# A nanobody against lupin self-incompatibility protein S1

The surface this nanobody covers on plant self-incompatibility protein S1, from Lupinus albus, is made of β-strands and adjoining loops. It offers exposed backbone alongside hydrophobic, polar and positively charged side chains.

Target sequence: MCSSNKGRVLLLLLVLACLNSSPNHEAEAINILSIVIHNNLPSGSQFYFTSDLVKDKYFLQPGQTFGKLANFEARDCTMVYNYVCAKLFLYDPKTDSGHNKVFWSVRKDGIYRSWDDSNWEKKTGWDSTC

Starting nanobody: QVQLVESGGGLVQAGGSLRLSCAASGRTSNIFAMGWFRQAPGKERESVAAISWDFGITHYADSVKGRFTISRDNSKNTVYLQMNSLKPEDTAVYYCAAGGEYNTGRFNSASYWGQGTQVTVSS

Predicted complex (target, then binder):
């Protein structure tokens, strides 16, 4: 839809129309946030999470670690451990800006966050309903 | 926007060793993990080994555990596969791969691929 207009308006419209062609956002996105989830639940625990980072329920076994690059958008997550669950933001741009790595430790008593994989803060416990 | 270049393949006698290298260039900030796949004639491509970019977490196929070692040189954006005690069944084209996702139980997502390097292990 590039219409002929004079001057800079025509140039801007042509550039915008050309830039609006379906970009490959996975190939062109700048993914500078590392999101890491450690499953530190007892052996035999069932655990999965849902998030827009993954297609469906993502199952992670006790002792395993999931990692993924993401952009700095808000990332809702529901974590399910046996018969309990928790909802949290894996990343929240309102409160988490200035960090390019976020680590989560899933434990029997709740879910912990770290910015350096060493110093942990409990963010939430488990609930019977989500 | 990420380019991967393999090197180090060749012909070696059974029991010998080779070291493969994979240099990454371009937008390497798009890489969470790198690894190696291989494809022998008439077989499907299979995962061999993988390493997370910043965390050193590794994974190996059962068929190569104890013989192959994956490592990364952070200063060179390069991943290595040291292959020892090579067997004729290790003969394949080896592909370097990289992606933005990793699980310590498997490396199942790769967005960038190299052209491959041939490894041939003779009896």

The structures and effects described here are computational, with every outcome coming from prediction and none from an assay. Numbering is sequential along each chain, not by an antibody scheme. All mutations are in the nanobody, and each mutant is compared with the parent sequence, the best design up to that point.

At the start, CDR3 lies along a target strand: binder G100, Y102 and T104 form backbone hydrogen bonds with target L69, G67 and T65, respectively. Binder E101 makes a salt bridge with target K68, and binder N103 hydrogen-bonds to target Y58. In CDR1, F32 rests against target V36 and G67 to L69. In CDR2, F55 meets target V36 and F103, and I57 meets target T65.

## The strand pairing and its borders

I31L+G105S lowers predicted affinity. In the parent sequence, I31 in CDR1 only grazes target L69, and G105 in CDR3 grazes target Q64. The mutant cannot be placed reliably on the target. Glycine may permit a turn that serine resists, but either mutation could be responsible.

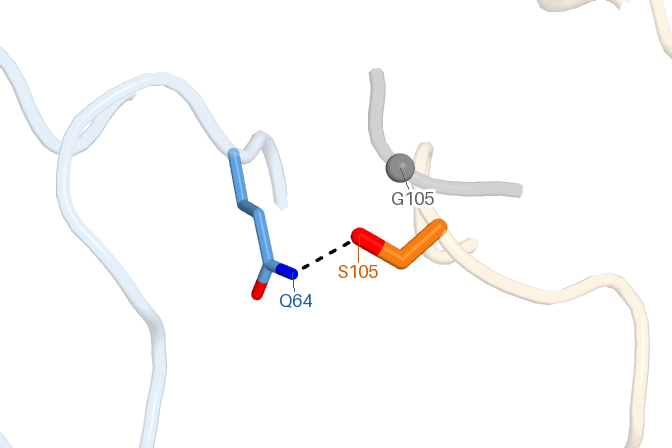
G105S near target Q64, with the old side chain in gray, the new one in orange and target residues in blue. The close-ups each come from a single predicted structure, whose polar contacts are dashed; the description keeps to bonds found in a majority of the models.

D54E+G100P is predicted to bind more tightly and becomes the parent sequence. In CDR2, D54 hardly reaches target K101, whereas glutamate, one methylene longer, forms a salt bridge with it. In CDR3, proline keeps the backbone hydrogen bond to target L69 and adds nonpolar contact with that leucine. Its ring may also stiffen the loop. Both mutations plausibly contribute.

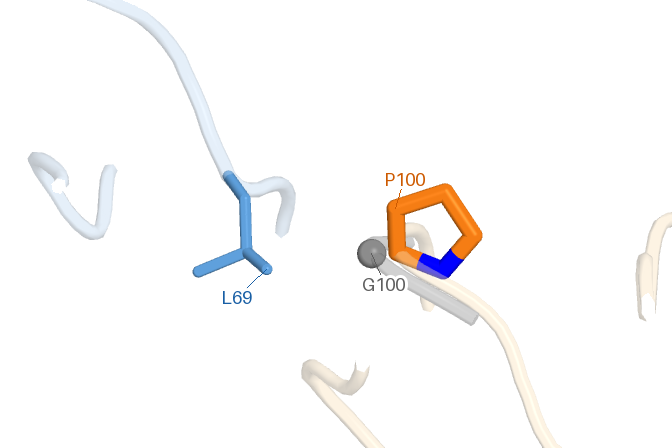
G100P beside target L69.

G26Y+R106M underperforms in silico and is set aside. G26 in CDR1 has no lasting contact with the target, and R106 in CDR3 only brushes target Y58 and F59. The mutant has no dependable binding geometry, and such faint starting contacts do not explain why.

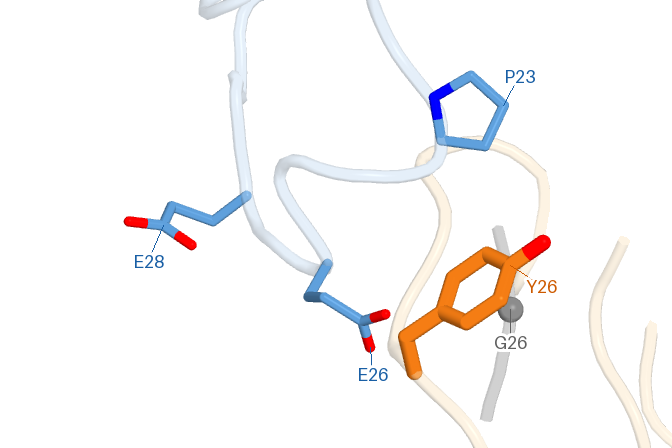
G26Y with target P23, E26 and E28.

Y102F is expected to enhance affinity greatly, and it is carried forward. This CDR3 residue loses only a hydroxyl and keeps its backbone hydrogen bond to target G67. The new contact appears elsewhere, as binder R106 hydrogen-bonds to target Y58. Perhaps the less polar ring lets the loop settle better, though the contacts at 102 do not show how.

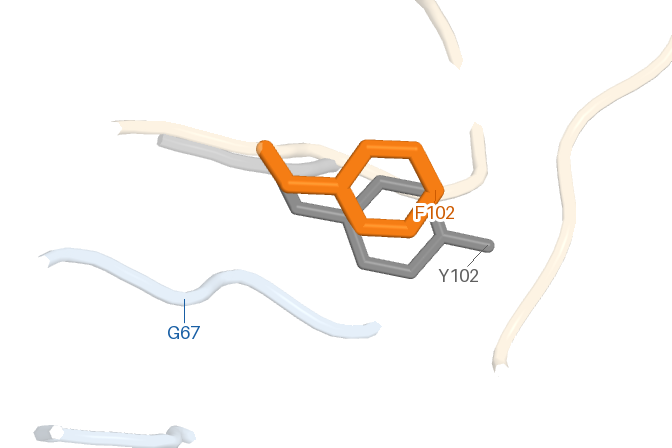
Y102F beside target G67.

## The V36 and F103 patch and the flanking loops

With S29F+F55Y, predicted affinity is lower, so the parent sequence stands. In CDR1, S29 skims target I32 and L69, while the phenylalanine lies against target E28 and I32. In CDR2, F55 covers target S34, V36, K101 and F103. Tyrosine gains a hydrogen bond to S34, but its packing shrinks to F103, and the bond from binder R106 to target Y58 disappears. These losses may outweigh the gains.

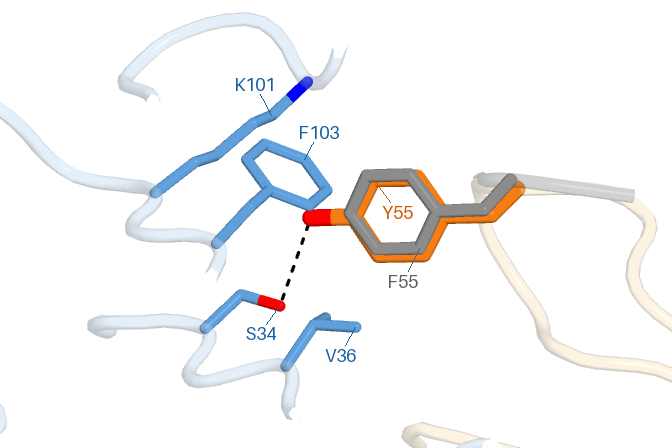
F55Y with target S34, V36, K101 and F103.

N30R+F102W is predicted to bind much more weakly and is dropped. N30 in CDR1 is marginally in touch with target I32 and L69, and arginine keeps only the faint L69 contact. W102 preserves the backbone bond to target G67, but the salt bridge between binder E54 and target K101 is lost. The larger indole might disturb how the loops sit, although the arginine could also be the cause.

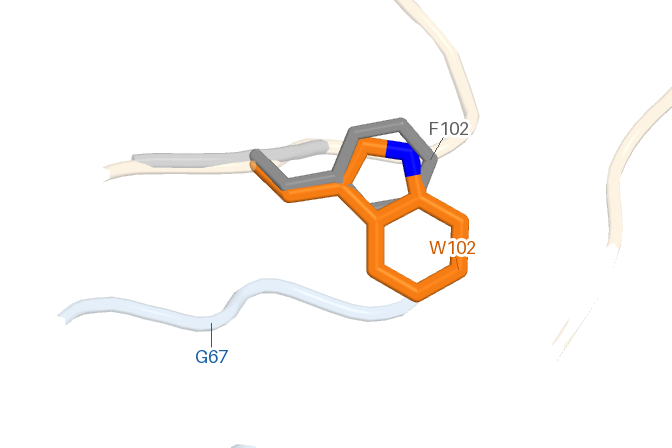
F102W next to target G67.

F55L+F102W also underperforms badly in silico and is not kept. Leucine at 55 still meets target S34 and F103 but gives up V36 and K101, as might be expected of a smaller side chain. W102 again holds the backbone bond to target G67. Two large losses sharing tryptophan cast suspicion on it, without isolating its effect.

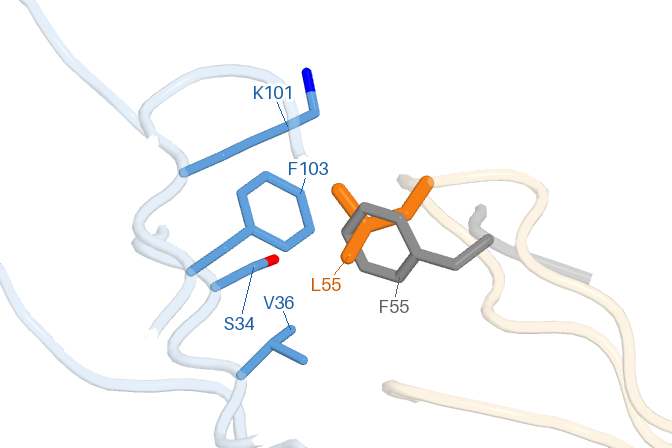
F55L among target S34, V36, K101 and F103.

R27D+R106I is expected to reduce affinity sharply, leaving the parent sequence unchanged. In CDR1, R27 has a fleeting contact with target N24 that aspartate lacks. Isoleucine at 106 cannot replace arginine's hydrogen bond to target Y58 and no longer engages the target. That lost bond is a plausible cause, though the charge reversal at 27 may matter too.

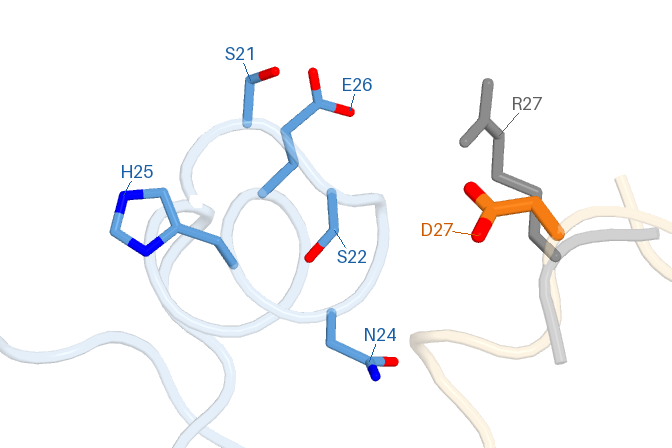
R27D with target S21, S22, N24, H25 and E26.

F55Y+I57L outperforms the parent sequence in silico and replaces it. Y55 hydrogen-bonds to target S34, and this time its ring stays against V36 as well as F103, though not K101. Nearby in CDR2, leucine fits against target T65, which I57 only brushes in the parent sequence. Moving the branch point outward may improve that fit. The contrast with S29F+F55Y suggests that tyrosine's value depends on the accompanying mutation.

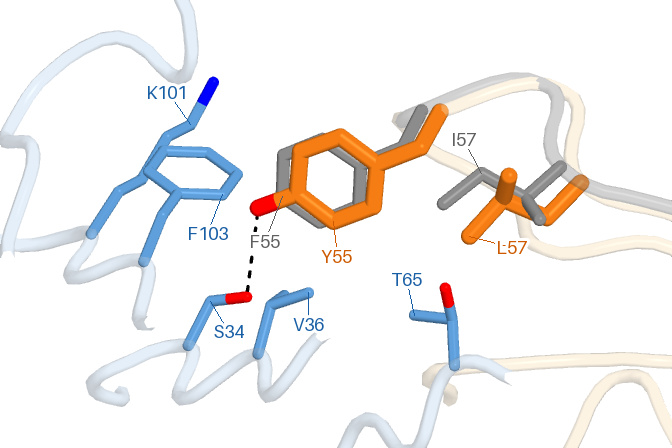
F55Y+I57L with target S34, V36, T65, K101 and F103.

## Around target Y58 and T65

Predicted affinity is far lower for P100M+N103Q, which is discarded. Methionine keeps the backbone bond to target L69 but loses proline's packing there. In CDR3, N103 hydrogen-bonds to target Y58. Glutamine retains that bond, adds one to target Q64 and presses against target Y58 and L60. The nanobody also shifts on the target, so these extra contacts may come at the expense of the overall fit.

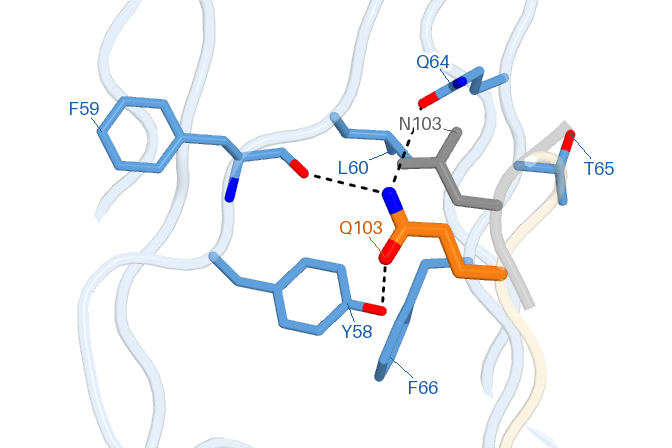
N103Q with target Y58, F59, L60, Q64, T65 and F66.

N103M alone is predicted to weaken binding greatly and is not adopted. Methionine removes the amide that hydrogen-bonds to target Y58, and no reliable complex emerges. This single mutation shows that the prediction is sensitive to position 103, probably because a short polar side chain fits there.

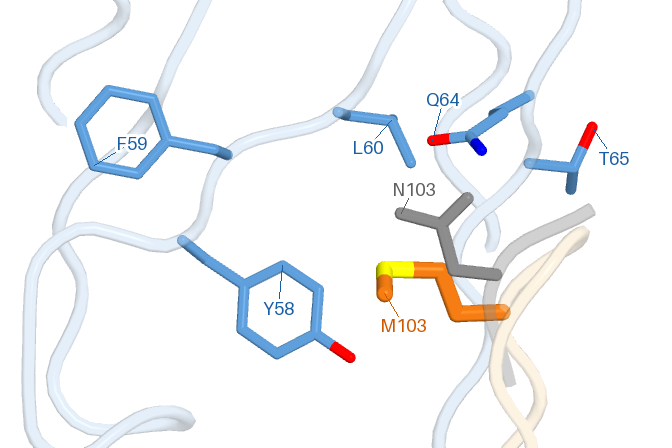
N103M with target Y58, F59, L60, Q64 and T65.

For S29Y+N103Y, predicted affinity again falls steeply, and the parent sequence stays. Bulky rings replace both the serine near target I32 and L69 and the asparagine bonded to target Y58, leaving the nanobody's placement uncertain. Losing N103 could suffice to explain this, so little is learned about tyrosine at 29.

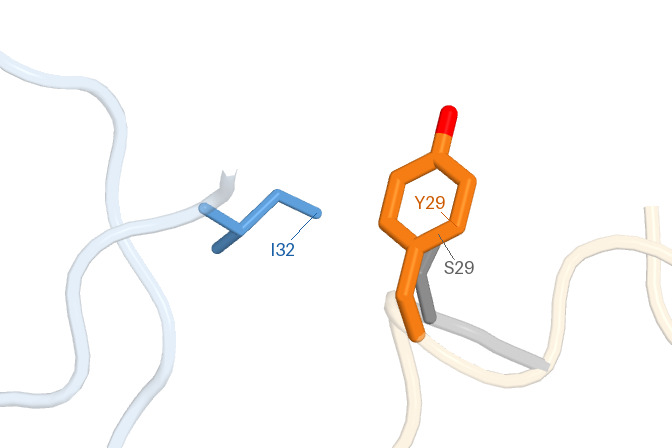
S29Y near target I32, with the mutant laid onto the pose of the parent sequence.

L57A+F102H does far worse in silico and goes no further. Alanine removes most of the side chain that meets target T65, while histidine puts a smaller, polar ring on the residue paired with target G67. The mutant has no trustworthy docked position, and the loss of hydrophobic bulk at either site could be responsible.

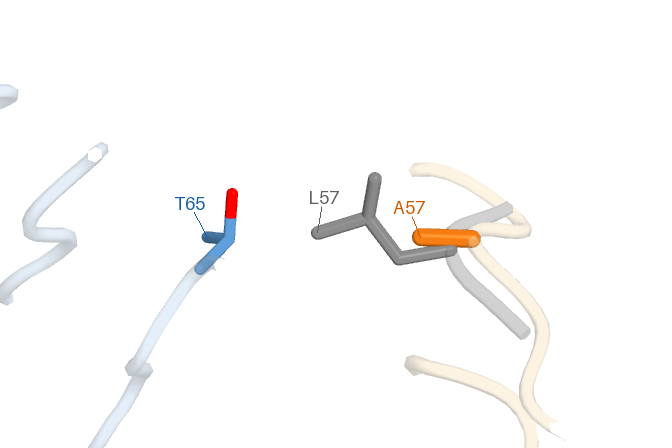
L57A beside target T65, with the mutant superposed on the pose of the parent sequence.

L57F+N103Q is expected to reduce affinity substantially and is set aside. Phenylalanine extends the contact at 57 from target T65 to V36 and H38, but binder Y55 loses V36, suggesting that the rings compete for space. Q103 keeps the hydrogen bond to target Y58 and also leans against it. In both glutamine mutants, preserving that bond is not enough.

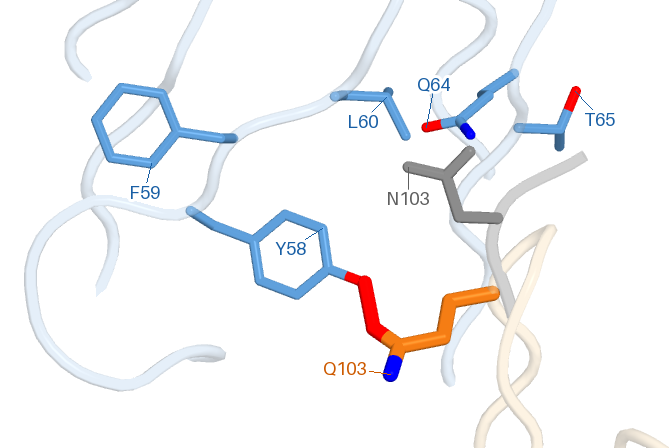
N103Q with target Y58, F59, L60, Q64 and T65.

## The I30 loop and the strand edge

S29F+W53L is predicted to bind more tightly and becomes the parent sequence. Where S29 only skims target I32 and L69, the phenylalanine now lies against target A29 and I30, a more hydrophobic site than the E28 and I32 it meets in S29F+F55Y. Neither tryptophan nor leucine at 53 in CDR2 holds a contact with the target, but neighboring E54 gains packing against target K101. The benefit could come from the CDR1 contact, an indirect adjustment of CDR2, or both.

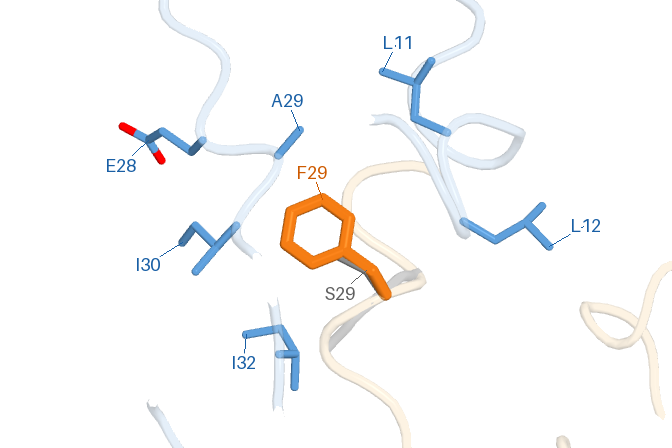
S29F with target L11, L12, E28, A29, I30 and I32, with the earlier binder laid onto the new pose.

T104H lowers predicted affinity drastically and is not retained. T104 in CDR3 pairs backbone to backbone with target T65, makes a further hydrogen bond to that residue's backbone and nestles against it. With histidine, the complex cannot be modelled with confidence. Threonine's small, β-branched side chain and hydroxyl probably suit this strand edge in a way imidazole cannot.

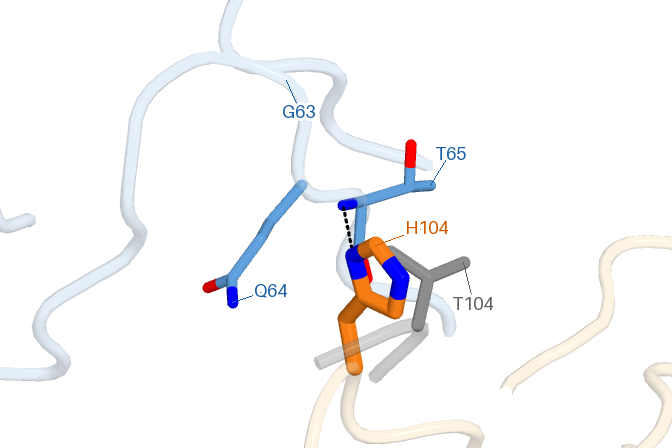
T104H with target G63, Q64 and T65.

## The interface as a whole

The best design carries S29F+W53L+D54E+F55Y+I57L+G100P+Y102F. Its predicted affinity is far higher than that of the starting nanobody, and its interface is modelled with confidence.

Final nanobody: QVQLVESGGGLVQAGGSLRLSCAASGRTFNIFAMGWFRQAPGKERESVAAISLEYGLTHYADSVKGRFTISRDNSKNTVYLQMNSLKPEDTAVYYCAAGPEFNTGRFNSASYWGQGTQVTVSS

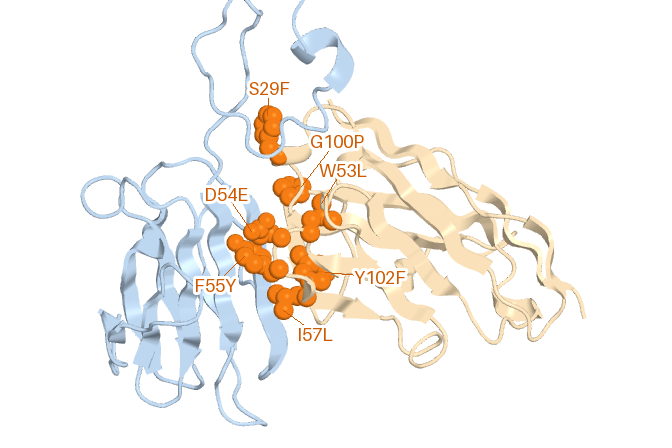
The final complex, with the target in pale blue, the binder in pale orange and side chains that differ from the start as orange spheres.

The predictions favor a CDR3 that pairs with the target strand from T65 to L69 through binder positions 100, 102 and 104. Single mutations give the firmest evidence: phenylalanine over tyrosine at 102, asparagine over methionine at 103, and threonine over histidine at 104. Proline at 100 adds packing against target L69, and arginine at 106 joins N103 in bonding to target Y58. Binder F32 and E101, never varied, supply nonpolar contact and the salt bridge to target K68.

Around this core, paired mutations more tentatively favor glutamate at 54 to reach target K101, tyrosine at 55 for target S34, V36 and F103, leucine at 57 against target T65, and phenylalanine at 29 against target A29 and I30, together with leucine at 53. The predictions argue against larger side chains at 103 and 104 and, less directly, against tryptophan or histidine at 102, nonpolar replacements at 106, and alanine or phenylalanine at 57. They favor added contacts that leave the existing fit intact.